The binder, an antibody Fv, covered a mostly helical face of a bacterial polymerase beta nucleotidyltransferase domain-containing protein. Its heavy chain lay along a helix rich in arginine and lysine, while its light chain reached across the following loop to a second helix near the target's N-terminus.

Target sequence: MTCKLSINEKNMIKKRIKDILSSEEEVQKIVVFGSFLESDMPNDIDIAVFQNSSNDYLPLSMKYRRLLRGLLPTIPYDIVPIHFYAKGSFLEHIKTGDIIFER

Starting Fv: VH: QVQLVQSGAEVKKPGASVKVSCKGSGYTFTDYFMHWVRQAPGQRLEWIGEIFPSDSDTKYNQKFKGRVTLTVDISASTAYMELSSLRSEDTAVYYCARDMEIGNYWVFGVIWGQGTLVTVSS VL: DVVMTQSPLSLPVTPGEPASISCRSSQSLLEGLVVYLLNWYLQKPGQSPQLLIYGVSNRLSGVPDRFSGSGSGTDFTLKISRVEAEDVGVYYCMQDTEDPATFGQGTKVEIK

A model of the two together, with the target as the first chain:
Amino acid sequence: MTCKLSINEKNMIKKRIKDILSSEEEVQKIVVFGSFLESDMPNDIDIAVFQNSSNDYLPLSMKYRRLLRGLLPTIPYDIVPIHFYAKGSFLEHIKTGDIIFER
Amino acid sequence: QVQLVQSGAEVKKPGASVKVSCKGSGYTFTDYFMHWVRQAPGQRLEWIGEIFPSDSDTKYNQKFKGRVTLTVDISASTAYMELSSLRSEDTAVYYCARDMEIGNYWVFGVIWGQGTLVTVSS
Amino acid sequence: DVVMTQSPLSLPVTPGEPASISCRSSQSLLEGLVVYLLNWYLQKPGQSPQLLIYGVSNRLSGVPDRFSGSGSGTDFTLKISRVEAEDVGVYYCMQDTEDPATFGQGTKVEIK
């Protein structure tokens, strides 16, 4: 379920995520975090999507997963929509992430 | 259990509009994109557009440039496709179709409606 | 738009024999690690299309293992190892990698 990723391959993946999701009007900031940043053989990719819509978490998660369909089918990824004003311990994981898009 | 049921066949004159409905059941309507596809007689399948019911976010094939409008009625779990300024070339079977998530894929067209024949003739 | 070209457009087969359908895209469907969103559908007479293969080579649950998909770049293939009477209909390839999603012309598979 894991594959080896070069720095160039990771940059291509980040660019694709940015290009696809930043076209959505509600999306304000995108952060990649977790093992994808730390390993050349990541087990998953975690994507935080800061957004300002009034939609619920699950529909937004489903929407963004659908928009990124087929990007990395061999690696599980977790797309976490976050309301722009959200607070909580989860945000600590995101602080060390790579900001790939911000309006 | 998951079903997409479409409205019945329509006969229209050139210049008119048609509105085809697609009622989803057996799933949470707001969680999945709904797609529209048509097939003219003897022609290939042609993607028209998609809508995300939760926020009515839409994307259209530019070929239909301003003639198509996709909408939803969440309370009725129903998607609609309206095509205006009809021409004889718009005679086709129109399908609604839904994605399914399989592993890390979102796969187009696992679930299809039965199709709605729209005939445009003078 | 990405043009999908199928060959042959008509494929008469004898039951029990293999069949092979080719699909070519007008531009590469792979860039870096982005995988091909290349699907195969069967439309039986009088029915809606039904998905067989997604992502080049993945069989949908319930699809017989006599169906297999392969390919890369611009060239893709659907194979049926032993054609059965229930396999008749029109087969379409489809790409969903580039907007708009586009289908091939169809390959009509018929017995004889």
């Amino acid at each position: 379920m894991t594959c080896k990723l070069s720095i160039n391959e990771k940059n291509m993946i980040k660019k694709r995520i940015k290009d696809i999701l930043s076209s959505e009007e509600e999306v304000q900031k995108i952060v990649v975090f977790g093992s994808f940043l730390e390993s050349d053989m990541p087990n998953d990719i975690d994507i935080a999507v800061f957004q300002n819509s009034s939609n619920d978490y699950l529909p937004l998660s489903m929407k963004y997963r659908r928009l990124l369909r087929g990007l990395l089918p061999t690696i599980p990824y977790d797309i976490v929509p976050i309301h722009f004003y959200a607070k909580g311990s989860f945000l600590e994981h995101i602080k060390t992430g790579d900001i790939i898009f911000e309006r | 259990q998951v079903q997409l049921v479409q409205s019945g066949a329509e006969v229209k004159k050139p210049g008119a509009s048609v509105k085809v409905s697609c009622k989803g059941s057996g799933y949470t309507f707001t969680d999945y994109f709904m797609h529209w596809v048509r097939q003219a007689p003897g022609q290939r399948l042609e993607w028209i557009g998609e809508i995300f019911p939760s926020d009515s976010d839409t994307k259209y094939n530019q070929k239909f440039k301003g003639r198509v409008t996709l909408t939803v009625d969440i309370s009725a779990s129903t998607a609609y496709m309206e095509l205006s300024s009809l021409r004889s070339e718009d005679t086709a079977v129109y399908y609604c179709a839904r994605d399914m998530e399989i592993g890390n894929y979102w796969v187009f067209g696992v679930i299809w409606g039965q199709g709605t024949l729209v005939t445009v003739s003078s | 738009d990405v043009v999908m070209t199928q060959s042959p457009l008509s494929l008469p087969v004898t039951p029990g024999e293999p069949a092979s359908i080719s699909c070519r895209s007008s531009q590469s469907l792979l860039e870096g690690l982005v995988v091909y969103l290349l699907n195969w559908y069967l439309q039986k007479p009088g029915q809606s299309p039904q998905l067989l293969i997604y992502g080049v080579s993945n069989r949908l649950s319930g699809v017989p293992d006599r169906f297999s998909g392969s390919g890369s770049g611009t060239d893709f293939t659907l194979k049926i190892s032993r054609v059965e009477a229930e396999d008749v209909g029109v087969y379409y390839c489809m790409q969903d990698t580039e907007d708009p999603a586009t289908f091939g012309q169809g390959t009509k598979v018929e017995i004889k």

Residues are numbered sequentially along each chain, not by an antibody scheme. All structures and binding effects were computed, so they are plausible estimates rather than measurements. Each design was compared with the template, the best sequence up to that point.

## Design 1

The first design combined heavy-chain Phe33Val with light-chain Val35Ile/Asp96Arg. Phe33 had rested against target Lys63 and Arg66, Val35 had formed a backbone hydrogen bond with target Gly70, and Asp96 had a salt bridge to target Arg69.

The set was computed to be highly unfavorable, and no reliable complex emerged. Placing an arginine opposite target Arg69 may have turned attraction into repulsion.

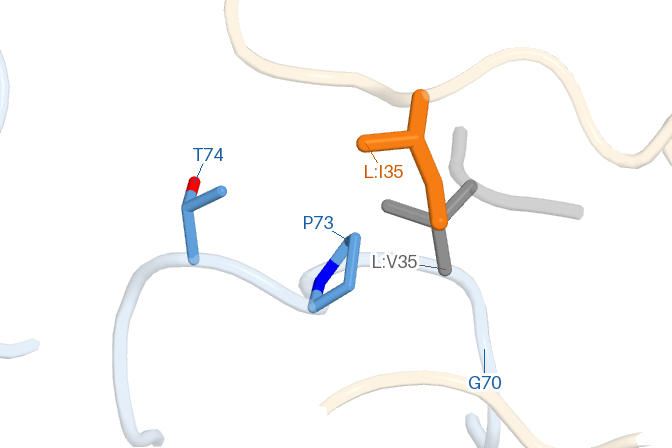
Light-chain Val35Ile near target Gly70, Pro73 and Thr74, with the old side chain gray, the new one orange and target residues blue. These views use one predicted model apiece and draw its polar contacts as dashes; the description keeps to bonds found in a majority of the models.

## Design 2

Heavy-chain Phe33Glu/Trp106Gln was paired with light-chain Leu33Lys. Both aromatic rings had touched target Arg66, with Trp106 also covering target Met62, Arg65 and Arg69. Leu33 had lain against target Glu9 and Ile13.

Predicted binding was greatly reduced. The Fv could not be placed with confidence, plausibly because polar side chains had replaced so much nonpolar packing surface.

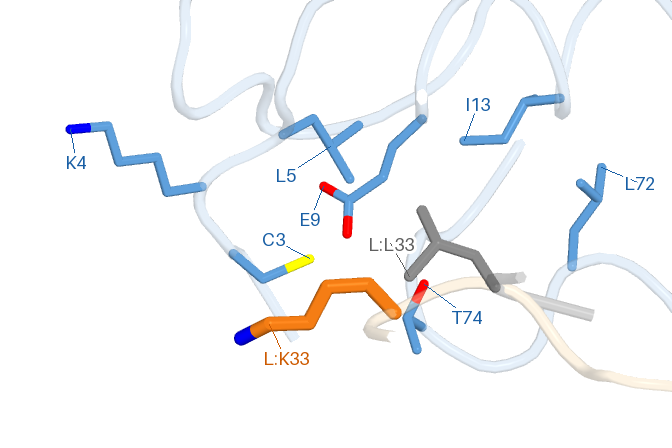
Light-chain Leu33Lys near target Leu5, Glu9, Ile13 and Leu72.

## Design 3

Light-chain Leu33Val/Val34Phe altered neighbors in CDR-L1. Both had faced the target's N-terminal helix, Leu33 at Glu9 and Ile13, and Val34 at Arg16.

The pair was predicted to be advantageous and entered the template. Val33 kept the leucine's contacts and added target Leu72, while Phe34 spread over target Met12, Ile13, Arg16 and Leu71. Together they probably covered the hydrophobic patch between helix and loop more fully.

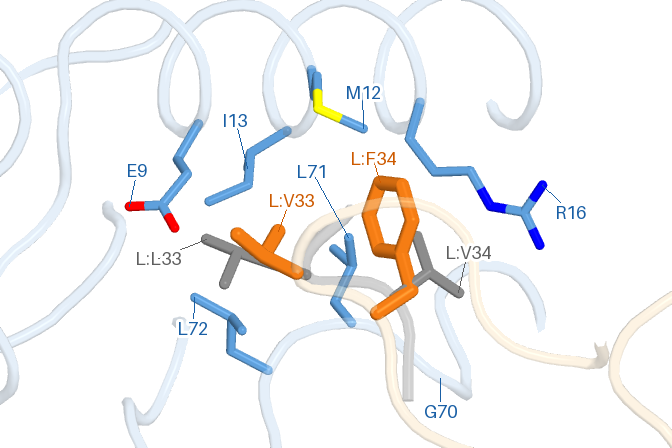
Light-chain Leu33Val/Val34Phe with target Glu9, Met12, Ile13, Arg16, Leu71 and Leu72.

## Design 4

The heavy chain received Phe33Gln/Asp55Tyr. In the template, Phe33 contacted target Lys63, Arg66 and Leu67, and Asp55 in CDR-H2 paired with target Lys63 while sitting near target Glu26.

These substitutions were expected to reduce affinity sharply, and they left the binding mode uncertain. Any relief of repulsion from Glu26 was apparently outweighed by losing the ring and the salt bridge.

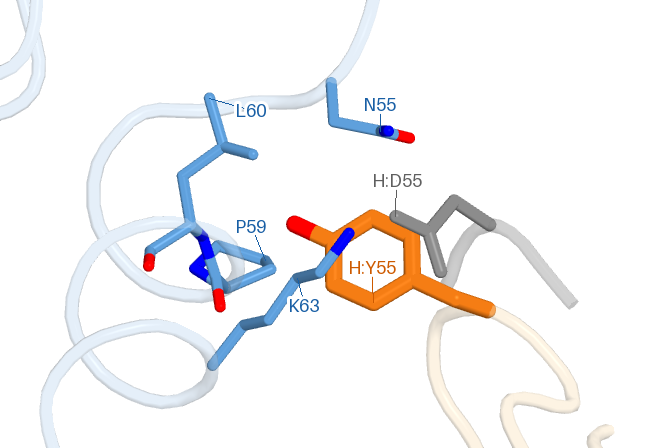
Heavy-chain Asp55Tyr beside target Asn55, Pro59, Leu60 and Lys63.

## Design 5

Light-chain Asp96Ile/Asp99Thr replaced two CDR-L3 aspartates, each of which had formed a salt bridge with target Arg69.

The change was predicted to be severely damaging, with no dependable pose. The arginine likely needed at least one acidic partner in this loop.

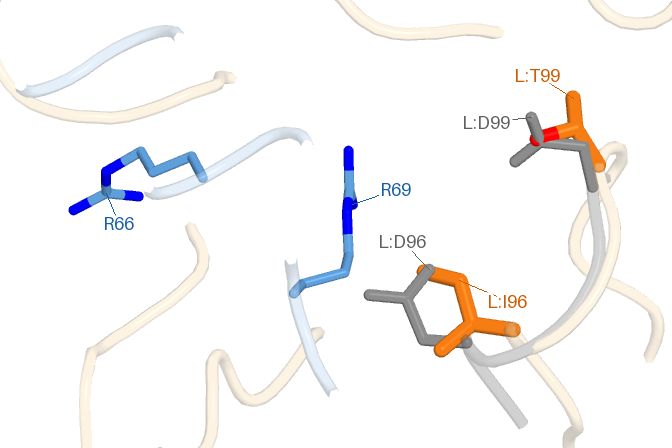
Light-chain Asp96Ile/Asp99Thr opposite target Arg66 and Arg69.

## Design 6

Heavy-chain Asp57Tyr accompanied light-chain Phe34Asn/Val35Lys. Asp57 had paired with target Lys63, Phe34 had covered the patch around target Ile13, and Val35 had sat on target Gly70 and Pro73.

Predicted binding fell steeply, and the complex was poorly defined. A lost salt bridge and polar groups on nonpolar surface could each have contributed.

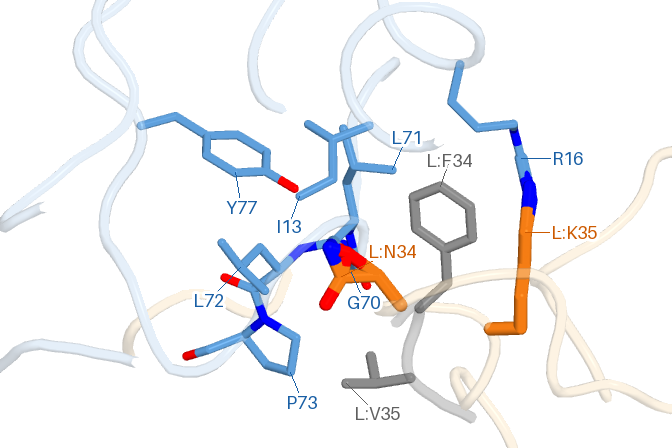
Light-chain Phe34Asn/Val35Lys near target Ile13, Arg16, Gly70, Leu71 and Pro73.

## Design 7

This design joined heavy-chain Asp31Lys/Asn104Asp to light-chain Asp96Glu. Asp31 had touched target Met62, Asn104 had hydrogen-bonded to the backbone of target Pro73 and Ile75, and Asp96 had paired with target Arg69.

The combination was computed to be unfavorable. Glu96 retained the salt bridge and Lys31 met target Leu58, but Asp104 only grazed Pro73, and heavy-chain Trp106 lost contact with target Arg65. Unlike asparagine, aspartate cannot donate a side-chain hydrogen bond to a backbone carbonyl, which may account for part of the decline.

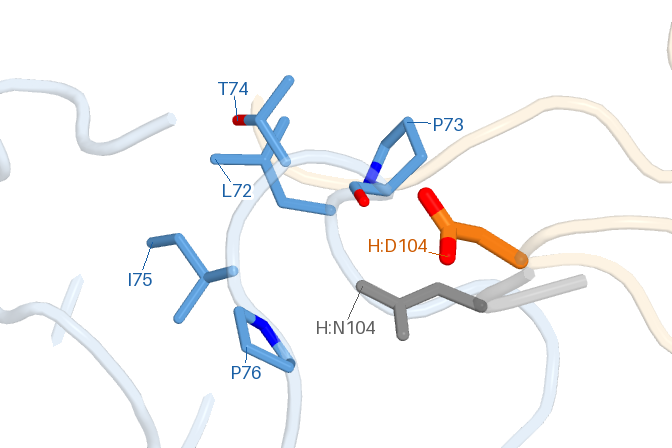
Heavy-chain Asn104Asp beside the target loop from Leu72 to Pro76.

## Design 8

Heavy-chain Asp57Pro/Trp106Tyr changed a salt-bridge partner of target Lys63 and the CDR-H3 ring lying across target Met62, Arg65, Arg66 and Arg69.

A large reduction in affinity was expected. No trustworthy arrangement was found to show why, although proline removes a charge and might have distorted CDR-H2.

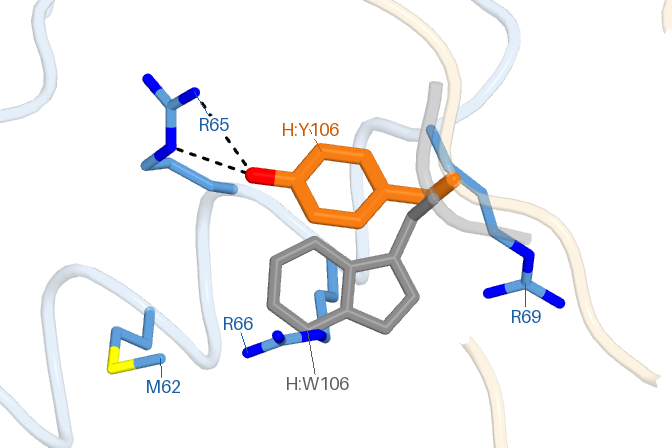
Heavy-chain Trp106Tyr with target Met62, Arg65, Arg66 and Arg69.

## Design 9

Heavy-chain Asp99Gln/Asn104Val was tried with light-chain Val33Lys. Asp99 had formed a salt bridge with target Arg66, Asn104 had bonded to the target loop's backbone, and Val33 had contacted target Glu9, Ile13 and Leu72.

The result was computed to be strongly unfavorable, and the Fv had no well-defined position. Each substitution removed chemistry suited to its site, so any of them could have mattered.

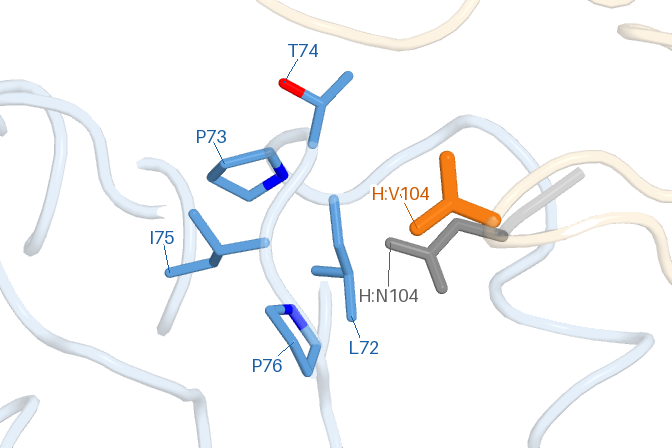
Heavy-chain Asn104Val near target Pro73, Ile75 and Pro76.

## Design 10

Heavy-chain Asp57Asn/Glu101Leu came with light-chain Val33Ile. The two acids had paired with target Lys63 and Arg65, respectively, and Val33 had sat among target Glu9, Ile13 and Leu72.

Predicted binding was reduced. Asn57 and Leu101 made only marginal contact, and Ile33 exchanged target Leu72 for Leu5. Target Arg66 lost its hydrogen bond to heavy-chain His35 and paired with light-chain Asp96. The weaker hold on the basic helix was one plausible cause.

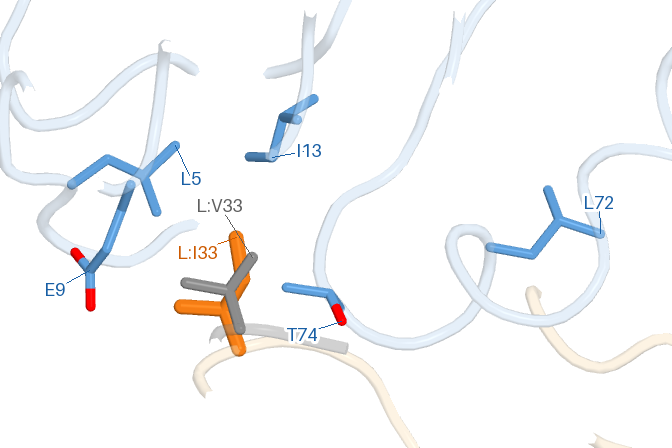
Light-chain Val33Ile among target Leu5, Glu9, Ile13 and Leu72.

## Design 11

Heavy-chain Asp31Leu/Glu101Leu replaced the CDR-H1 acid touching target Met62 and the CDR-H3 acid paired with target Arg65.

This pair was expected to enhance affinity and was carried forward. Leu31 lay against target Leu58, Pro59 and Met62, and Leu101 rested on Arg65, although heavy-chain Asn104 lost its bond to target Ile75. Leucine probably suited the nonpolar patch around Met62 better than aspartate. Because Glu101Leu also appeared in design 10 and never alone, its own effect remained unclear.

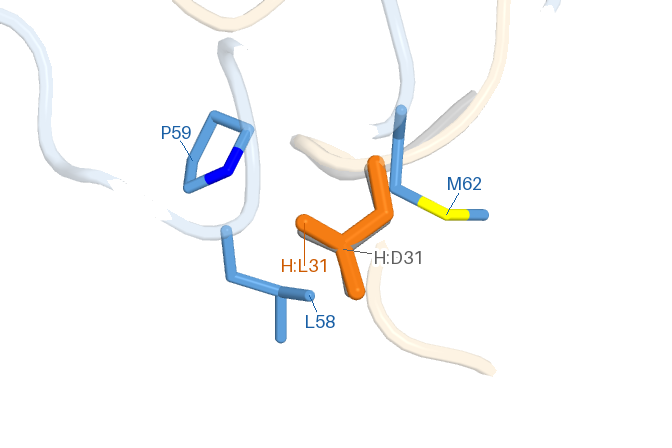
Heavy-chain Asp31Leu with target Leu58, Pro59 and Met62.

## Design 12

Heavy-chain Phe33Tyr/Asp99Thr was combined with light-chain Val33Ala. Phe33 had covered target Lys63, Arg66 and Leu67, Asp99 had paired with that arginine, and Val33 had met target Glu9, Ile13 and Leu72.

The substitutions were predicted to be very damaging. Tyr33 kept only Arg66, Thr99 made no consistent contact, and Ala33 merely brushed target Leu71. Arg66 again traded heavy-chain His35 for light-chain Asp96. The shrunken contacts on both chains probably contributed.

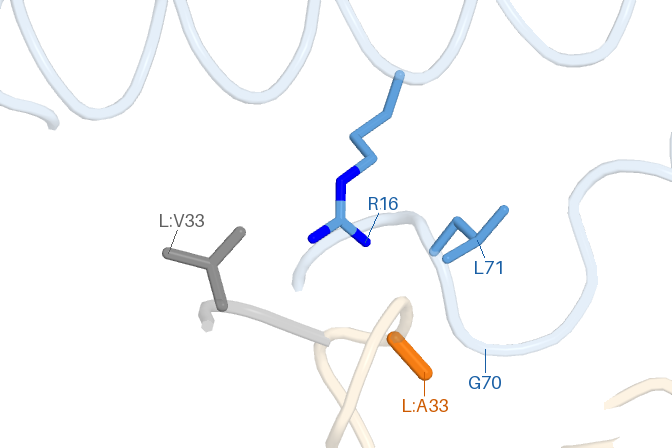
Light-chain Val33Ala near target Arg16, Gly70 and Leu71, with the old binder overlaid on the new pose.

## Design 13

Heavy-chain Phe33Trp/His35Trp enlarged two CDR-H1 residues at target Arg66, where Phe33 had supplied packing and His35 a hydrogen bond.

Predicted binding was essentially unchanged, and the template was retained. Trp33 preserved the phenylalanine's contacts, while Trp35 scarcely reached Arg66. A salt bridge appeared between heavy-chain Lys59 and target Glu24, and the one between light-chain Asp99 and target Arg69 disappeared. Gains and losses may have balanced.

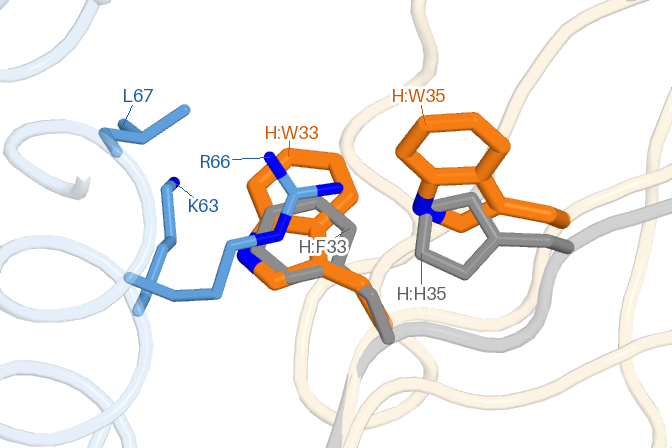
Heavy-chain Phe33Trp/His35Trp beside target Lys63, Arg66 and Leu67.

## Design 14

Heavy-chain Asp57Glu/Trp106Phe was introduced with light-chain Glu31Asp. Asp57 had paired with target Lys63, Trp106 had spanned target Met62, Arg65, Arg66 and Arg69, and Glu31 had only skimmed target Met12.

The design was computed to be favorable and became the template. Glu57 kept the salt bridge despite lying near target Glu24 and Glu26, Phe106 held the tryptophan's contacts except Arg69, and Asp31 remained peripheral. Light-chain Asp99 lost its pairing with Arg69. These contacts did not explain the gain.

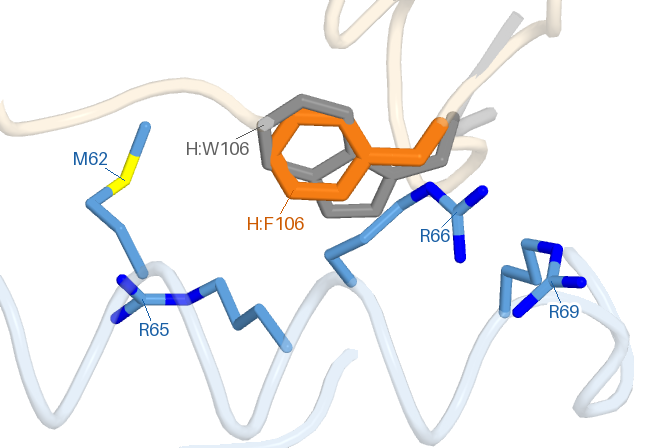
Heavy-chain Trp106Phe with target Met62, Arg65, Arg66 and Arg69.

## Design 15

Heavy-chain Asn104Phe/Phe106Thr changed two CDR-H3 residues. Asn104 had bonded to the backbone of target Pro73 and touched Pro76, while Phe106 had covered target Met62, Arg65 and Arg66.

The pair was expected to reduce affinity. Phe104 retained only Pro76, and Thr106 only Arg66, which lost its bond to heavy-chain His35. Light-chain Asp96 and Asp99 gained salt bridges, and heavy-chain Ser54 bonded to target Asn55, but these apparently did not make up for the lost hydrogen bonding and packing.

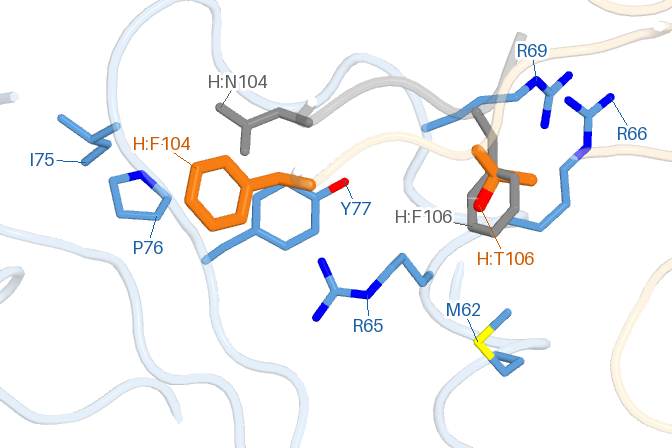
Heavy-chain Asn104Phe/Phe106Thr near target Met62, Arg65, Arg66 and Pro76.

## Overall result

Design 14 was the best, with predicted binding greatly improved over the starting Fv. It carried heavy-chain Asp31Leu/Asp57Glu/Glu101Leu/Trp106Phe and light-chain Glu31Asp/Leu33Val/Val34Phe, and its interface was modelled with confidence.

Final Fv: VH: QVQLVQSGAEVKKPGASVKVSCKGSGYTFTLYFMHWVRQAPGQRLEWIGEIFPSDSETKYNQKFKGRVTLTVDISASTAYMELSSLRSEDTAVYYCARDMLIGNYFVFGVIWGQGTLVTVSS VL: DVVMTQSPLSLPVTPGEPASISCRSSQSLLDGVFVYLLNWYLQKPGQSPQLLIYGVSNRLSGVPDRFSGSGSGTDFTLKISRVEAEDVGVYYCMQDTEDPATFGQGTKVEIK

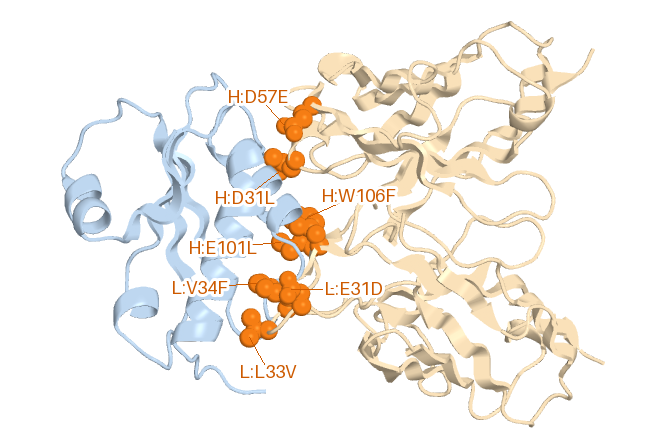
The final complex, with the target pale blue, the binder pale orange and side chains that differ from the start as orange spheres.

## What the target wanted

The predictions favored acidic partners for most of the basic helix: heavy-chain positions 55 and 57 for target Lys63, heavy-chain Glu50 and Asp99 for target Arg66, and light-chain Asp96 for target Arg69. The salt bridges from heavy-chain Glu101 and light-chain Asp99 appeared dispensable. Aromatic packing complemented these charges, with phenylalanine or tryptophan at heavy-chain positions 33 and 106. Tyrosine at either site occurred only in designs that fared much worse.

Around this core, the predictions favored nonpolar side chains: heavy-chain Leu31 on target Leu58, Pro59 and Met62, and light-chain Val33 and Phe34 between target Ile13, Leu71 and Leu72. Heavy-chain Asn104 and light-chain Val35 held the target loop through hydrogen bonds to its backbone.

The predictions disfavored designs that neutralized the core acids, replaced the central rings with nonaromatic residues, gave up heavy-chain Asn104, or put polar residues at light-chain positions 33 to 35. Since every design changed several residues, these preferences were inferred from combinations.